A nanobody against a crAss001_48 related protein from Aeromonas salmonicida

The target is a crAss001_48 related protein from Aeromonas salmonicida, and the sequence used may be just one domain of it.

Target sequence: MSDQHIERMRKEHAELCDRLSKLNAFITTDTFGNLAIDEQNRMKRQLVAMREYADMLEARLAAVEEFRAA

The binder is a 121-residue nanobody, numbered sequentially along its chain rather than by an antibody scheme.

Starting design: QVQLVESGGGLVQAGGSLRLSCAASGFTIEFYAMYWYRQAPGKEREWVAAISGSGRITRYADSVKGRFTISRDNAKNTVYLQMNSLKPEDTAVYYCNVRRLDPSGQYGDYWGQGTQVTVSA

The site is helical and rich in charged residues. At the outset, the binder's CDR3 lies against target residues E7 to E15, CDR1 reaches the C17–N24 stretch and R51, CDR2 follows E52 to A62, and the framework meets E65 and E66. All structures here, and all judgments of whether binding rises or falls, are computed rather than measured. Each step makes substitutions in the current lead, the best design so far, and is compared with it.

1. Bottom line on R56K and I57R in CDR2: poorer predicted binding. In the starting design, R56 forms salt bridges with the target's E52 and D55, and I57 rests against its D55 and A59. Extra positive charge might seem to suit this acidic patch, but the variant cannot be placed reliably, so its contacts offer no explanation. The starting design remains the lead.

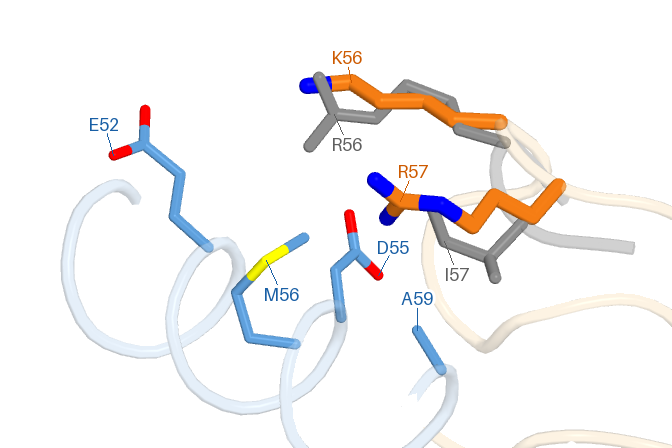
R56K and I57R near target E52, D55, M56 and A59, with old side chains gray, new ones orange and target residues blue. Here and below, any dashes link polar atoms that lie close in one sampled model; the discussion ignores those that don't recur across predictions.

2. With G53A in CDR2 and D109E in CDR3, the binder plausibly binds better in the model. A53 keeps the backbone hydrogen bond to target E58. Position 109, however, trades a salt bridge with target R10 for a like-charge approach to E7. Binder F31 also loses target L20 and R51, and binder S54 loses its hydrogen bond to D55. These contacts do not explain the gain. Both substitutions enter the lead.

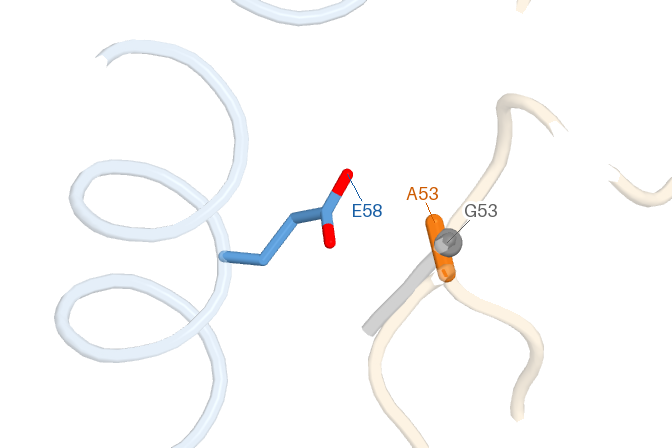
G53A beside target E58.

3. All told, the variant with Y32H in CDR1 and the reversion A53G is predicted to bind far more weakly. H32 still touches target C17, and G53 still hydrogen-bonds to target E58. The binder's F31 and S54 regain the contacts lost in step 2, while its L101 loses target A14. Recovering contacts is evidently not enough; the larger ring at 32 or the methyl at 53 may matter more.

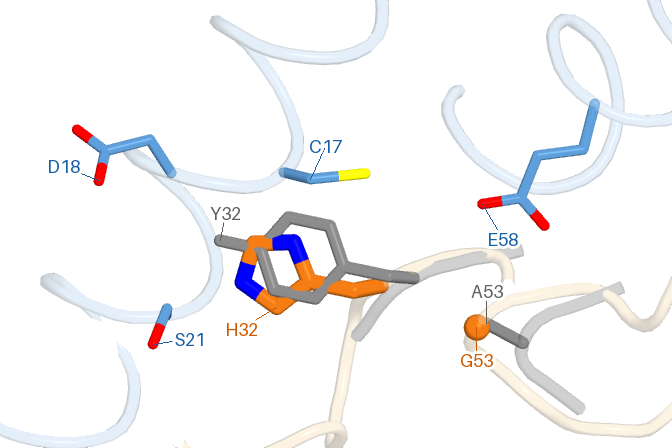
Y32H and A53G with target C17, D18, S21 and E58.

4. With S52Y in CDR2 and R99I in CDR3, the binder is expected to bind much less readily. In the lead, S52 sits against target E58, and R99 lies along target R10 despite their shared charge. Isoleucine would remove that repulsion, while tyrosine adds considerable bulk at 52. No dependable complex emerges to show which change is costly.

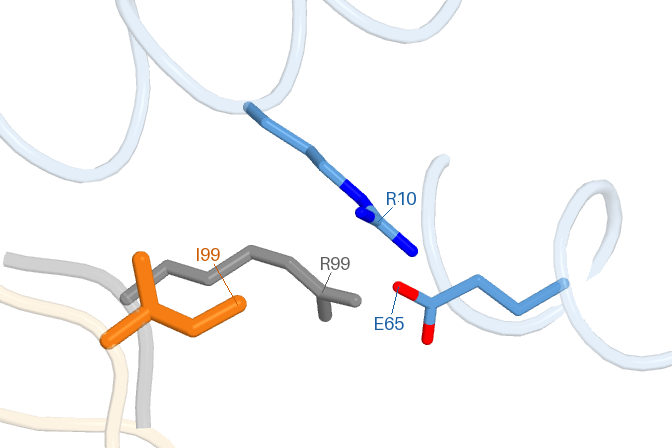
R99I with target R10 and E65.

5. A33Y in CDR1 and Y107D in CDR3 give a large predicted loss of affinity. The lead's small A33 fits against target E58, and its Y107 ring covers target R10, K11 and A14. Aspartate could complement those basic residues but offers little surface for packing, and tyrosine may crowd position 33. Both ideas are inferences, since the variant's placement is uncertain.

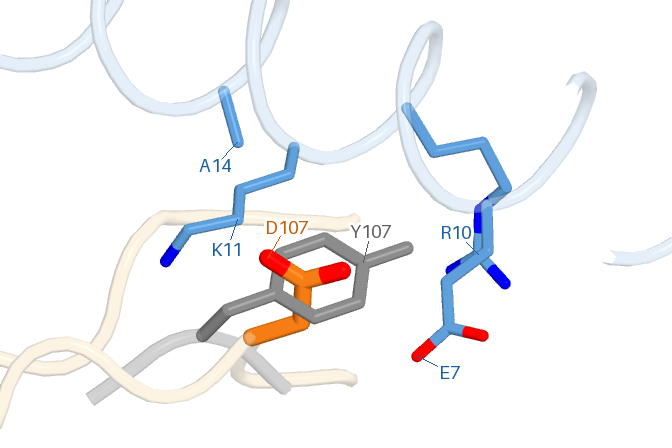
Y107D with target E7, R10, K11 and A14.

6. For F31L, Y32L and Y107I, the bottom line is much poorer predicted binding. Aliphatic side chains replace the rings that meet the target at S21 and N24 (F31), C17 (Y32), and R10, K11 and A14 (Y107). The model finds no convincing arrangement, which suggests that hydrophobicity alone is insufficient at one or more of these positions.

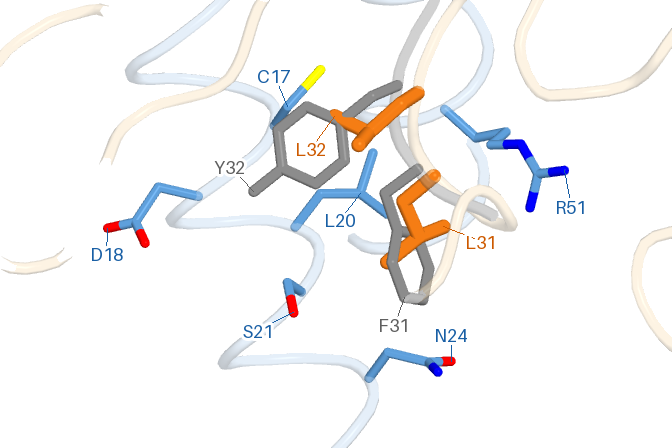
F31L and Y32L with target C17, D18, L20, S21, N24 and R51.

7. Given S54T in CDR2 and R100M in CDR3, the binder is modelled to bind far better. S54 had no steady contact, whereas T54 grazes target R51 and D55. Position 100 only brushes target A14, before and after. Threonine's methyl might steady the loop, or shedding a positive charge might help near the target's basic residues, but such light contacts do not account for so large a gain. Both are carried forward.

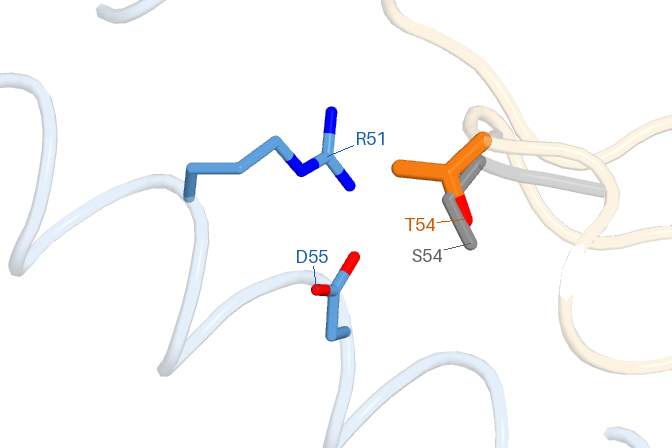
S54T beside target R51 and D55.

8. The variant with A33S, S52L and L101H is computed to bind far more weakly. In the current lead, A33 and S52 both meet target E58, and L101 in CDR3 lies against target E15 and D18. The substitutions make 33 and 101 more polar and 52 bulkier. With no trustworthy binding geometry, their effects cannot be separated.

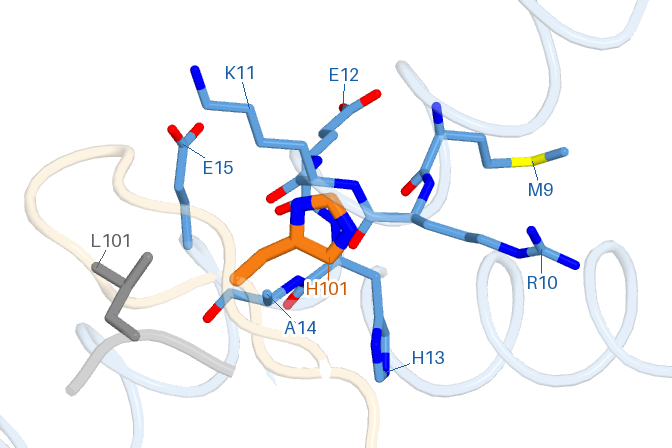
L101H, laid onto the earlier design's pose, with target M9 through E15.

9. Carrying F31H and S52D, the binder is predicted to bind much less readily. Histidine puts a smaller, polar ring where F31 meets target S21 and N24, and aspartate puts a negative charge where S52 meets target E58. Repulsion is possible, but neutral replacements at 52 also accompanied losses, so fit may be the broader issue. The new contacts cannot be established.

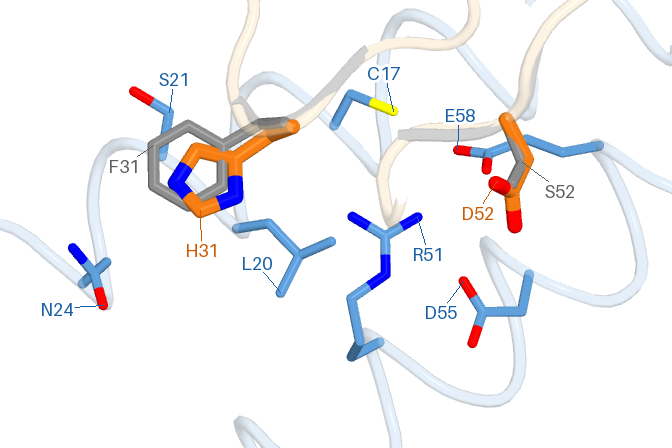
F31H and S52D, laid onto the earlier design's pose, with target C17, L20, S21, N24, R51, D55 and E58.

10. Y32L with A53G brings a large drop in predicted affinity. L32 keeps the contact with target C17 and G53 keeps the backbone hydrogen bond to target E58, so the contacts leave the drop unexplained. As in step 3, Y32 and A53 are replaced together, and either could be the one that matters.

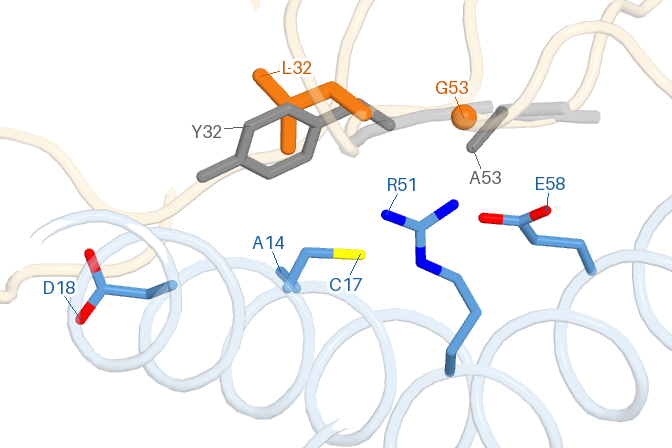
Y32L and A53G with target A14, C17, D18, R51 and E58.

11. The verdict on E30R in CDR1 and R99K is much poorer predicted binding. E30, which began in a salt bridge with target R51, only skims it in the current lead, and arginine would bring like charges together there. Lysine keeps R99's charge beside target R10 but lacks its flat guanidinium group. The complex is too uncertain to test either explanation.

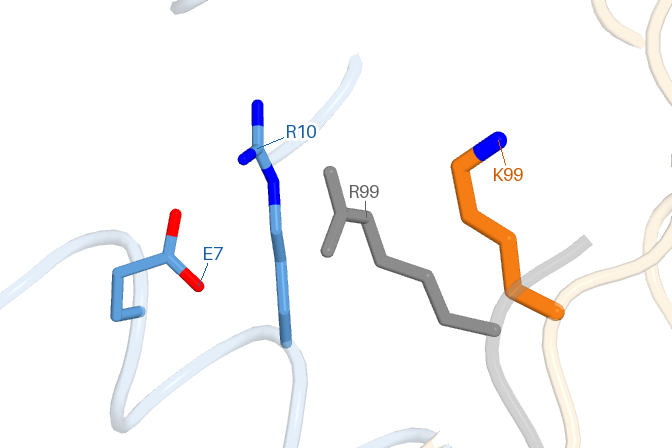
R99K near target E7 and R10.

12. With A50T and S52D in CDR2, plus Y107E, the binder plausibly binds far worse by prediction. In the lead, A50 lightly touches target A62 and S52 meets E58, while Y107 hydrogen-bonds to target E7 and covers R10, K11 and A14. Each new carboxylate would thus fall near a target glutamate, and the ring at 107 is gone. The variant has no well-defined placement.

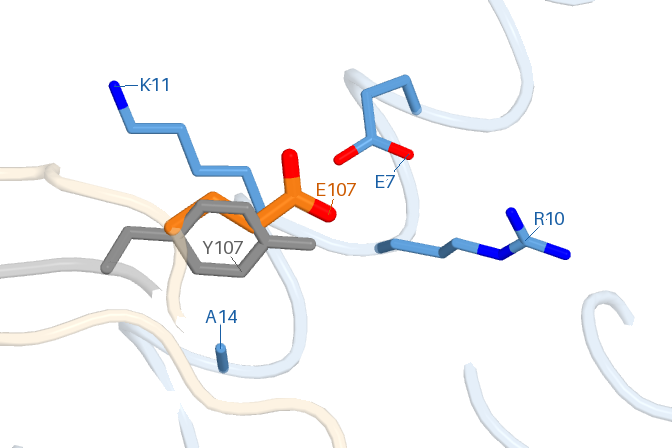
Y107E, laid onto the earlier design's pose, with target E7, R10, K11 and A14.

13. Taken together, L101P and Y107F are predicted to weaken binding greatly. Proline shortens the side chain that lay against target E15 and D18 and constrains the CDR3 backbone. Phenylalanine keeps the ring at 107 but lacks a hydroxyl to offer target E7. No reliable complex results, and the proline prevents us from judging the hydroxyl's worth.

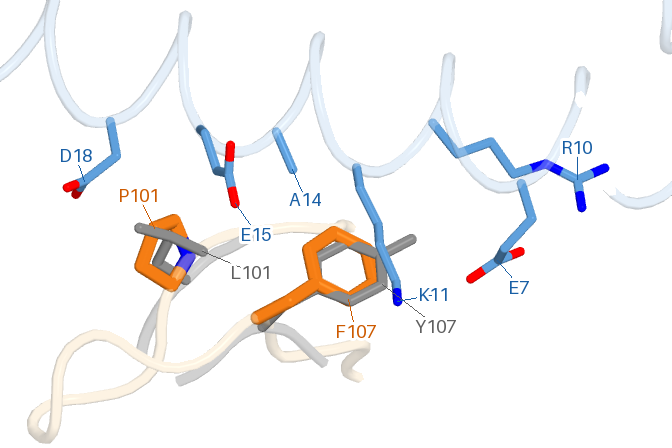
L101P and Y107F with target E7, R10, K11, A14, E15 and D18.

14. Bearing I57Y and L101Y, the binder is expected to bind less readily. Y57 adds target M56 to the existing A59 contact, Y101 adds target K11 and A14 to E15 and D18, and binder R59 gains contact with target E66. However, binder Y107 loses its packing against target R10. The added bulk may disturb a fit that was already snug.

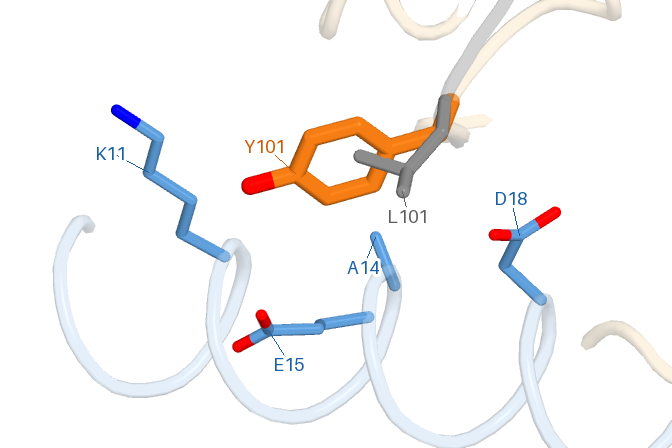
L101Y with target K11, A14, E15 and D18.

15. G55S, I57T and T58I, all in CDR2, give a predicted affinity gain. Binder positions 55 and 58 make no steady contact before or after, and T57 touches target A59 as isoleucine did. The differences appear next door, where binder T54 settles against target R51 and binder R56 gains a salt bridge with target E52. The loop may be better seated, though no one substitution can be credited. All three join the lead.

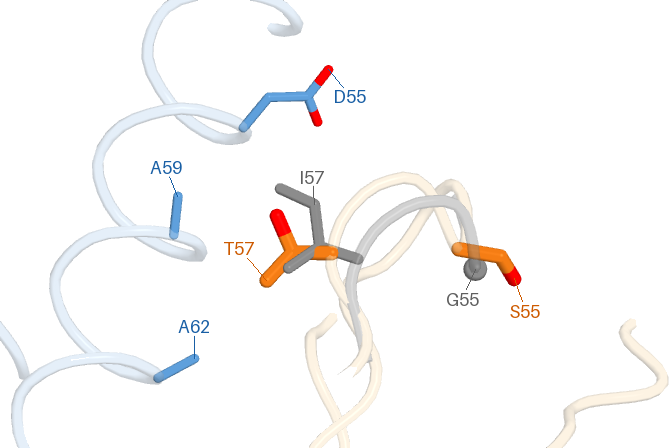
G55S and I57T with target D55, A59 and A62.

16. For F31W, Y35F and R99I, the upshot is much poorer predicted binding. W31 adds target L20 to S21 and N24, F35 meets target E65 as tyrosine did, and I99 touches target R10 without the like-charge pairing. All of this looks harmless or helpful, so the contacts do not explain the loss.

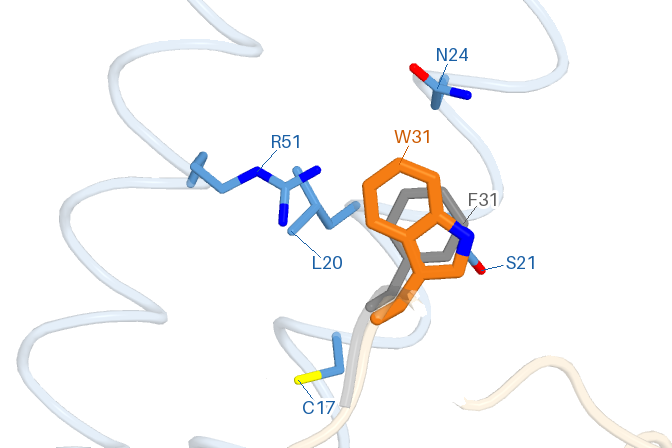
F31W with target C17, L20, S21, N24 and R51.

17. With T54S and R56Y in place, the binder is modelled to bind worse. Position 54 exchanges packing against target R51 for a hydrogen bond to D55. Y56 touches target M56 but gives up arginine's salt bridges with E52 and D55. Losing that charge pairing is a likely cost, although the change at 54 may contribute.

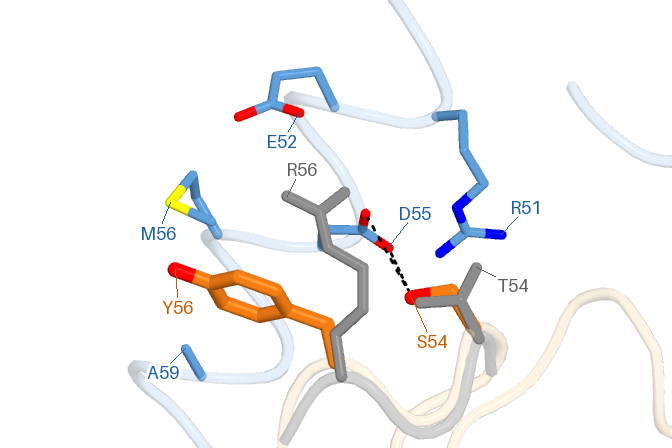
T54S and R56Y with target R51, E52, D55, M56 and A59.

18. The A53F, L101V and Y107S variant is predicted to bind far more weakly. Phenylalanine adds a large ring where the binder's backbone hydrogen-bonds to target E58. Valine and serine shrink the CDR3 side chains that cover the target from E7 to D18. Crowding in one loop and lost packing in the other are both plausible, but the model cannot settle on a complex.

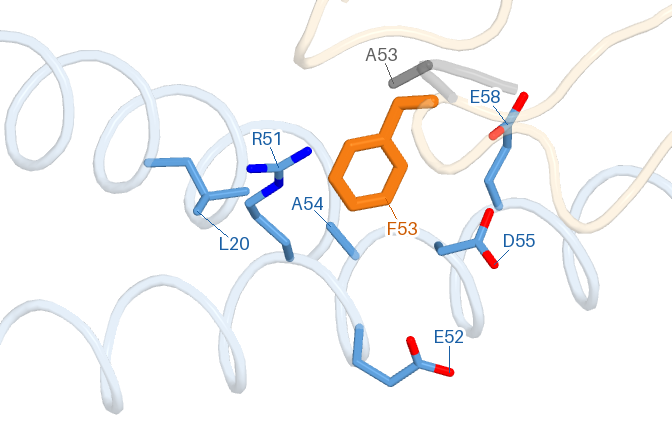
A53F with target L20, R51, E52, A54, D55 and E58.

19. With S55G, R99L and L101K, the binder is expected to bind much less readily. Binder S55 had no steady contact, R99 lay along target R10, and L101 met target E15 and D18. On charge alone, both CDR3 substitutions look attractive, removing a repulsion and offering the acids a lysine. Yet no credible placement emerges, hinting that shape counts for more here.

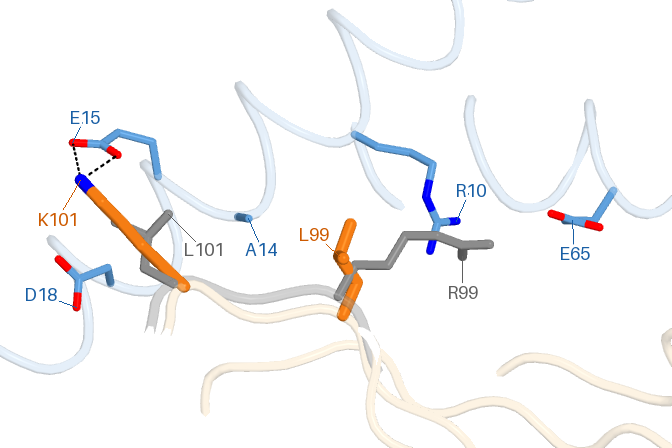
R99L and L101K with target R10, A14, E15, D18 and E65.

The best design is the lead from step 15, which carries G53A, S54T, G55S, I57T, T58I, R100M and D109E. It has a confidently modelled interface and is predicted to bind far better than the starting design.

Final design: QVQLVESGGGLVQAGGSLRLSCAASGFTIEFYAMYWYRQAPGKEREWVAAISATSRTIRYADSVKGRFTISRDNAKNTVYLQMNSLKPEDTAVYYCNVRMLDPSGQYGEYWGQGTQVTVSA

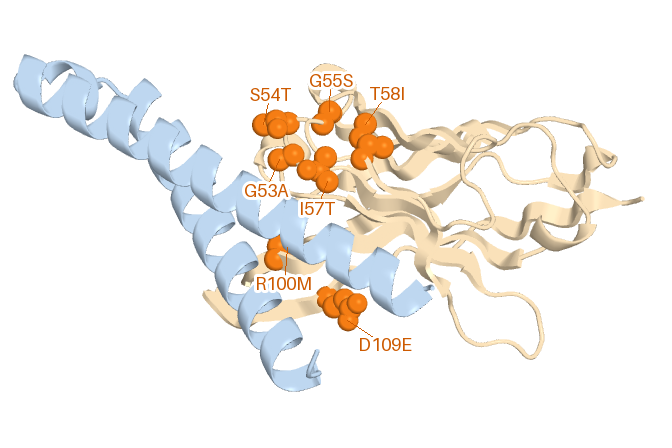
The final complex, with the target pale blue, the binder pale orange and side chains that differ from the start as orange spheres.

What the predictions favor against this target is a preserved core with modest adjustments around it, though substitutions always came in groups and each preference is an inference. In the binder's CDR1, they favor F31 against target S21 and N24, and Y32 against C17. In CDR3, they favor Y107, which spans target R10, K11 and A14 and hydrogen-bonds to E7, along with L101 against E15 and D18. Binder R99 is worth keeping despite the like charge of target R10.

Around target E58, the favored binder side chains are small: A33, S52 and A53. Binder T54 and T57 suit target R51 and A59, and R56 supplies positive charge for E52 and D55. Farther along, binder Y35, Y37 and W47 meet target E65, while binder R59 and K65 form salt bridges with E66.

The predictions argue against bulk or negative charge beside target E58, against replacing the binder's aromatic residues at 31, 32 and 107, and against choosing a side chain merely because it adds contacts or an opposite charge. Every predicted gain came from substitutions that made little or no new contact themselves, with the main packing side chains left in place.